Minibinder swaps against a Nudix hydrolase domain-containing protein

The target was a Nudix hydrolase domain-containing protein from Veronia, possibly a single domain of it.

Target sequence: MIDQTKLKERKLKVCPVVSREMNGETEVLAFCHPLAGKQLVKGTIEIAESPSDAAIRELYEESGVTVIGAPRFLCHWHAVHQNQEWYFYHCQTEKLVGSWQHFTNDDGGHHFAFFWHRLKQLPDSDWHPVFRDALAEIAKHF

Starting minibinder: SRQRINDLIAAVEYLQRLRAEGGFTKREQRRELAAFARSQGVRPEDVLFIVDLSDDNLDAKLYNLRVARAQ

Folding the sequences together gives this model.
């Protein structure tokens, strides 16, 4: 059941997870925001939008990456940060290069610099704590 | 510089308080932030860009500034 109050308050977030296997290790897609540090792709689920559709939309808007087929639900997570509810989806994609930049109009227009984060690597202080906690939740499913 | 970091932290904290009150358009937020900057001896053009940040990225910016200040 989607919390209608939190939906209207823009507290329901989707996190589309793109993964790859590299040298026997799982890596997940991440990026550097030029003003806000290292992040995972994340966005607000809009009114009348399914979480699965939100995952597809946010991944494309922020990274330029297209999802193949339907996203696979991983988990729902209560993020203590600002009392948010996050819905994690694994998103199948074509093979992606190790890094690229993608322009987005978000936050007034910026280039997000995409990279791969190894799930077993402890995130450093360039990651806001909410994303460090999100990475720990993601790691439970790999 | 440390002074520049402190100026930005103050601007971000002020904007977060404005947003927490609610009822301000982005134009109104820019106006209020510009007035705040002037009152602190800071040029508005040095801080107004933060109005474009979402609430989540404004919080992330504040976190990064605080980490930078601690170094």

All structures and outcomes here were computed predictions, and none came from an assay.

Round 1. Here F49R sharply lowered predicted binding relative to the starting design. Phe49, in the binder's third helix, had packed against the target's Leu35, whereas arginine only grazed Leu35, Gly109 and His110. The binder's Asp52 also lost its packing on the target's Gly108, as did Asn57 on Asp107. A flexible, charged side chain was probably a poor cover for the greasy leucine.

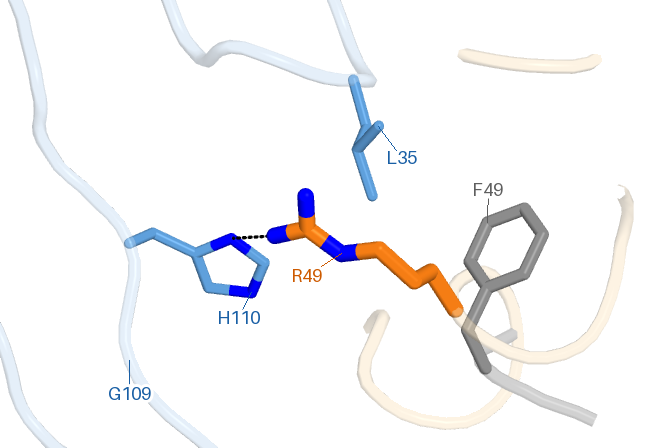
F49R beside the target's Leu35, Gly109 and His110, with the old side chain in gray, the new one in orange and target residues in blue. In every panel, a dashed line is a polar contact in that particular model; the text goes by what most predictions agree on, which may be fewer bonds.

Round 2. For the L53Q/D59N variant, the predicted strength of binding shrank greatly. Leu53, in the binder loop between helices 3 and 4, had rested on the target's Asp107. Asp59, in helix 4, had packed on the target's His81 and hydrogen-bonded to His128. The pair gave up a hydrophobic side chain and a negative charge, but the variant could not be placed reliably, and neither swap could be blamed alone.

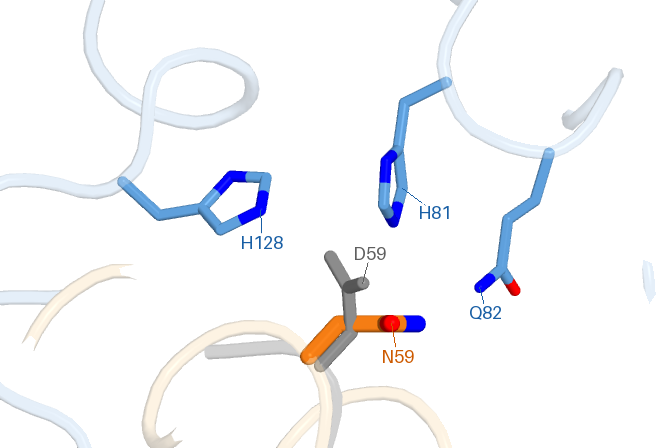
D59N laid onto the earlier design's pose, with the target's His81, Gln82 and His128.

Round 3. The modelled interface after L53F was plausibly less stable. Phenylalanine kept the leucine's contact with the target's Asp107 and reached His33 and Leu35 too, while the binder's Lys61 gained a hydrogen bond to the Leu35 backbone. However, the binder's Asn57 and Ala60 both stopped packing on the target's Ala36. The ring may have won its contacts at the cost of seating helix 4 less snugly.

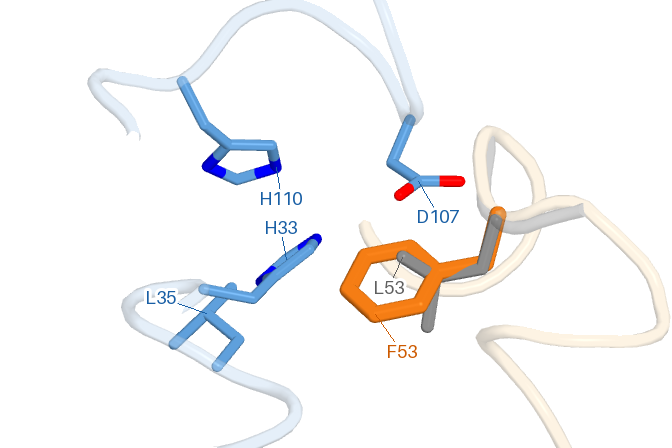
L53F with the target's His33, Leu35, Asp107 and His110.

Round 4. With A60V, predicted binding weakened severely. Ala60, in the binder's helix 4, had lain against the target's Ala36, and the valine variant had no dependable placement. Two alanines in contact suggest a close approach, which probably left no room for a branched side chain.

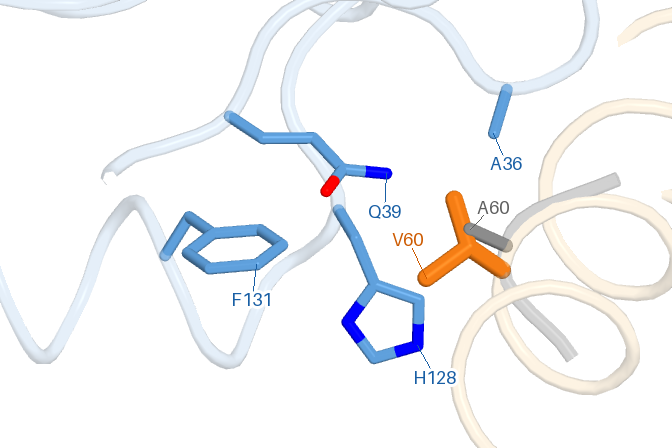
A60V with the target's Ala36, Gln39, His128 and Phe131.

Round 5. Here L53E/K61H lowered predicted binding. Glu53 still packed on the target's Asp107, and His61, in helix 4, lay on the target's Leu35 as the lysine had. The binder's Asn64 gained a hydrogen bond to the Leu35 backbone, while Asp59 lost its packing on the target's His81. Placing one carboxylate beside another may have been costly, though the swaps were not tested separately.

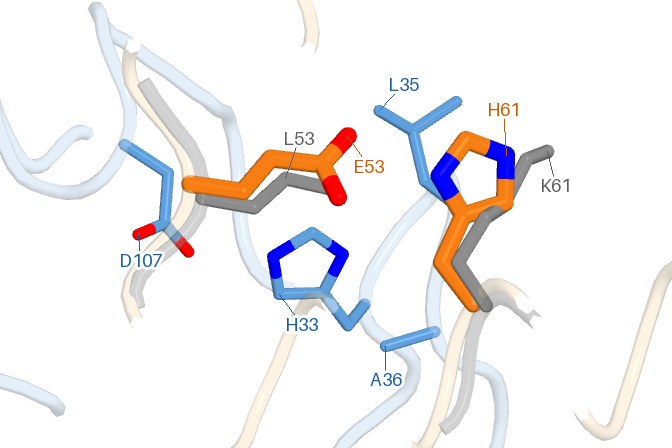
L53E/K61H with the target's His33, Leu35, Ala36 and Asp107.

Round 6. For the F49W variant, the computed strength of binding shrank steeply. Tryptophan packed on the target's Leu35 just as phenylalanine had, and the binder's Lys61 traded its packing on that leucine for a hydrogen bond to its backbone. These small changes did not explain so large a loss.

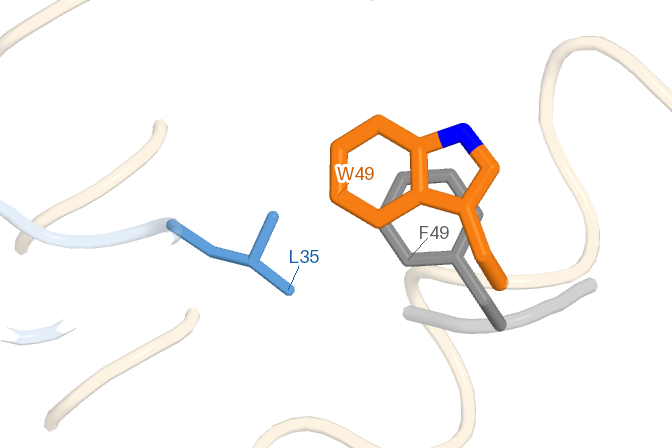
F49W beside the target's Leu35.

Round 7. The predicted interface after N64D was plausibly far less stable. Asn64, in the binder's helix 4, had hydrogen-bonded to the backbone of the target's Ala36, and no trustworthy pose emerged with aspartate. Aspartate lacks the amide that lets asparagine donate a hydrogen bond, and its charge may also have been unwelcome near the target's Asp126.

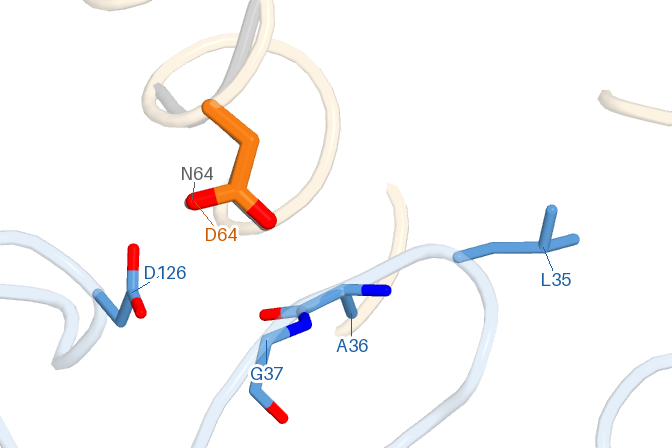
N64D laid onto the earlier design's pose, with the target's Leu35, Ala36, Gly37 and Asp126.

Round 8. With L53Y, predicted binding weakened greatly. Leucine had packed on the target's Asp107, but the tyrosine variant's position on the target was too uncertain to read contacts from. Together with round 3, this suggested that the loop site took aromatic rings poorly, especially one lengthened by a hydroxyl. The starting sequence remained the working design.

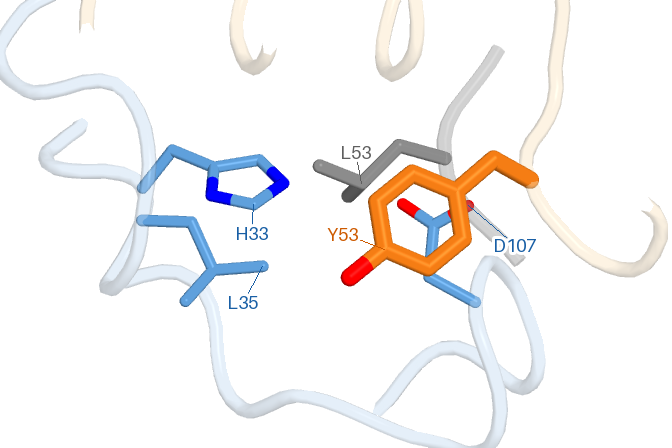
L53Y with the target's His33, Leu35 and Asp107.

Round 9. Here D59E raised predicted binding. Glutamate kept the aspartate's hydrogen bond to the target's His128, and its packing moved from His81 to His128. The extra methylene probably let the side chain lie along that histidine while still offering it a carboxylate. D59E was carried into the working design.

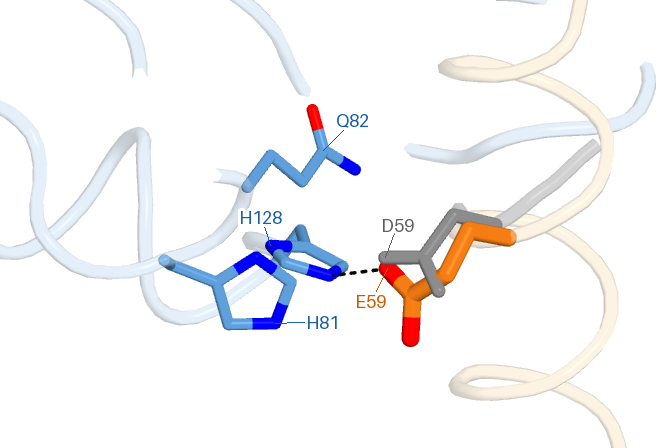
D59E with the target's His81, Gln82 and His128.

Round 10. For the D56E variant, the predicted strength of binding shrank drastically. Asp56, in the binder's helix 4, had formed salt bridges with the target's Lys13 and Lys42 and a hydrogen bond to Gln84. Glutamate made all the same contacts, so they did not account for the drop. The longer side chain may have fitted awkwardly where aspartate already reached its partners.

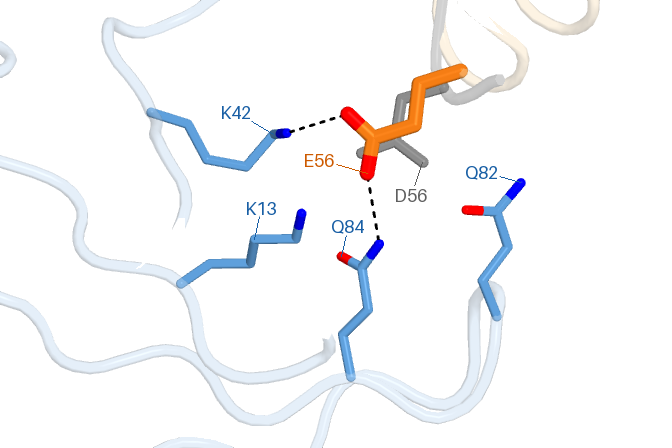
D56E with the target's Lys13, Lys42, Gln82 and Gln84.

Round 11. The modelled interface after L53F/S54Y was plausibly much less stable. In the working design, the binder's Leu53 touched the target's Leu35 and Asp107, and its loop neighbor Ser54 hydrogen-bonded to Asp107 through the backbone. The variant gave no reliable binding mode. Two adjacent rings may have crowded the loop, but L53F had already been unfavorable alone, and S54Y was never isolated.

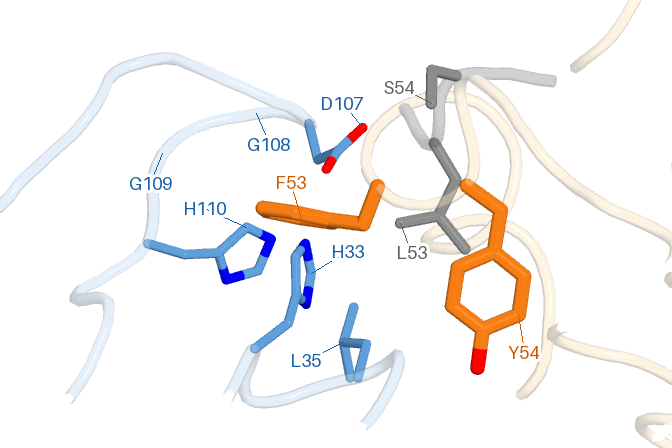
L53F/S54Y laid onto the earlier design's pose, with the target's His33, Leu35 and Asp107 to His110.

Round 12. With L53K/Y63L, computed binding weakened sharply. Lysine replaced the loop leucine that lay on the target's Leu35 and Asp107. Tyr63, in the binder's helix 4, had packed on the target's His128 and Pro129 and hydrogen-bonded to Arg132 and the Ser125 backbone, bonds that a leucine side chain cannot make. The variant's placement was uncertain, and either swap could have caused the loss.

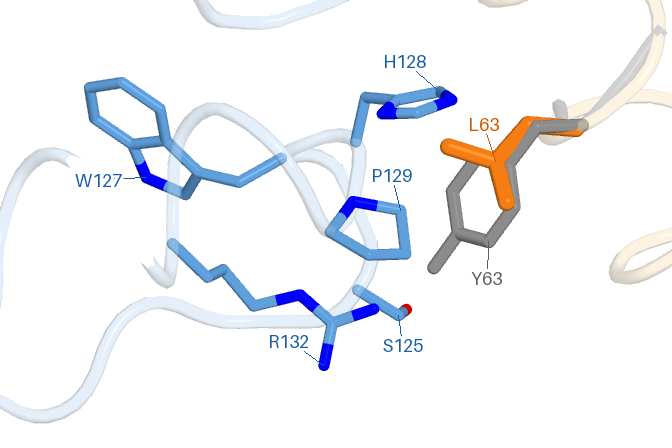
Y63L laid onto the earlier design's pose, with the target's Ser125, Trp127, His128, Pro129 and Arg132.

Round 13. Here N57D greatly lowered predicted binding. Asn57, in the binder's helix 4, had packed on the target's Ala36 and Asp107 and hydrogen-bonded to Gln39 and Asp107. Aspartate kept the packing and the Gln39 bond and added one to His33, but it replaced the Asp107 bond with a close approach of two negative charges. That repulsion was the likely cause. The binder's Tyr63 also lost its bond to the target's Ser125 backbone.

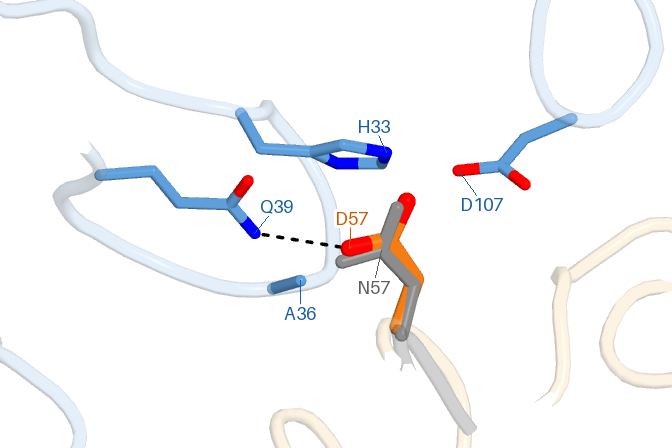
N57D with the target's His33, Ala36, Gln39 and Asp107.

Round 14. For the K61R/N64R variant, the predicted strength of binding grew. Lys61 had only brushed the target's Leu35 in the working design, whereas Arg61 packed on it and hydrogen-bonded to its backbone. Arg64 gave up the asparagine's bond to the target's Ala36 backbone for one to the Leu35 backbone, lay across Leu35, Ala36 and Gly37, and formed a salt bridge with Asp126.

Elsewhere, the binder's Glu59 gained a hydrogen bond to the target's Gln82 and Ala60 gained packing on His128, while Tyr63 lost its bond to the Ser125 backbone. Arginine's reach and many hydrogen-bond donors probably suited this exposed stretch of target backbone, though neither swap could be credited alone. Both entered the working design.

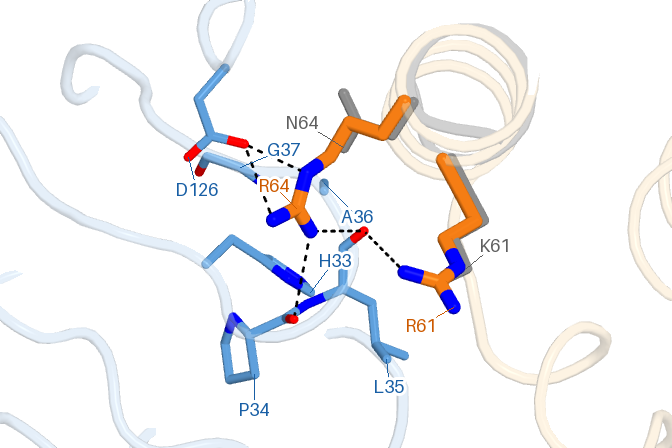
K61R/N64R with the target's His33 to Gly37 and Asp126.

Round 15. The predicted interface after D56K was plausibly far less stable. The binder's Asp56 had been holding a salt bridge with the target's Lys42 and a hydrogen bond to Gln84, and the lysine variant could not be positioned with confidence. Reversing the charge presumably turned attraction into repulsion near the target's Lys13 and Lys42. Given round 10, the site seemed to need both a negative charge and a short side chain.

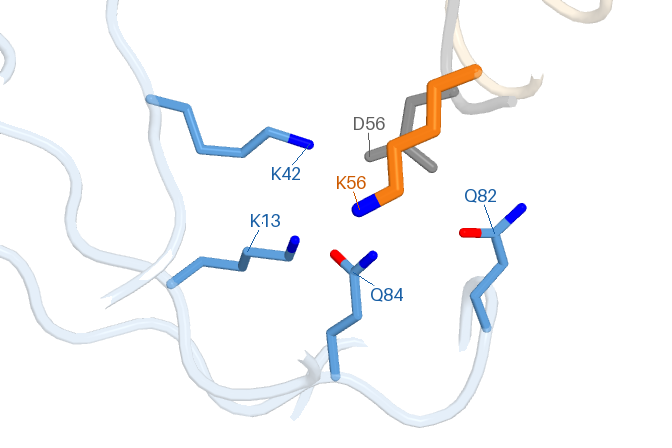
D56K with the target's Lys13, Lys42, Gln82 and Gln84.

Round 16. With Y63H, predicted binding improved. Histidine kept the tyrosine's packing on the target's His128 and Pro129, and exchanged the hydrogen bond to Arg132 for bonds to the backbone of Ser125 and Trp127. The smaller polar ring probably fitted closer to this target loop. The binder's Val67 now packed on Ser125, and Glu59 moved its hydrogen bond from the target's His128 to His81, on which it also packed. The binder's Leu53 lost touch with the target's Leu35. Y63H was kept.

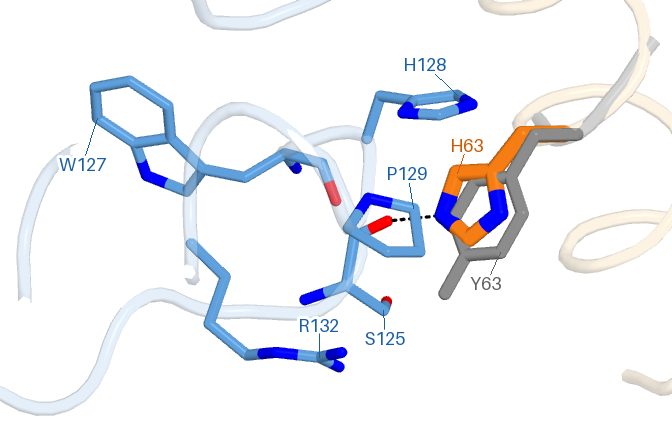
Y63H with the target's Ser125, Trp127, His128, Pro129 and Arg132.

The best design overall carried D59E/K61R/Y63H/N64R, all in helix 4. It was predicted to bind far better than the start, with a confidently modelled interface.

Final sequence: SRQRINDLIAAVEYLQRLRAEGGFTKREQRRELAAFARSQGVRPEDVLFIVDLSDDNLEARLHRLRVARAQ

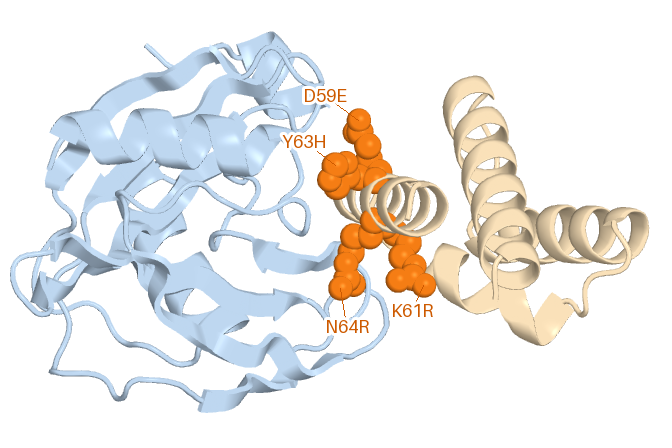
The final complex, with the target in pale blue, the binder in pale orange and the side chains that differ from the start as orange spheres.

The predictions favored a binder whose helix 4 carried most of the interface, with short side chains in its early part. These were Asp56 for the target's Lys42 and Gln84, a neutral Asn57 for Gln39 and Asp107, and a small Ala60 against Ala36. Just before that helix, they favored keeping Phe49 on the target's Leu35, and Asp52, Leu53 and Ser54 along the loop bearing Asp107.

The predicted gains came from polar side chains that could both pack and hydrogen-bond. Glu59 reached the target's His81, Gln82 and His128, and the compact His63 ring met the loop from Ser125 to Pro129. Arg61 and Arg64, tested only as a pair, engaged the target's backbone around Leu35, with Arg64 also meeting Asp126.

The predictions disfavored aspartate at binder positions 57 and 64, a longer or positive side chain at 56, valine at 60, aromatic rings at 53, and arginine or tryptophan at 49. Keeping or adding contacts was not enough when a side chain's size or charge seemed ill matched to its site.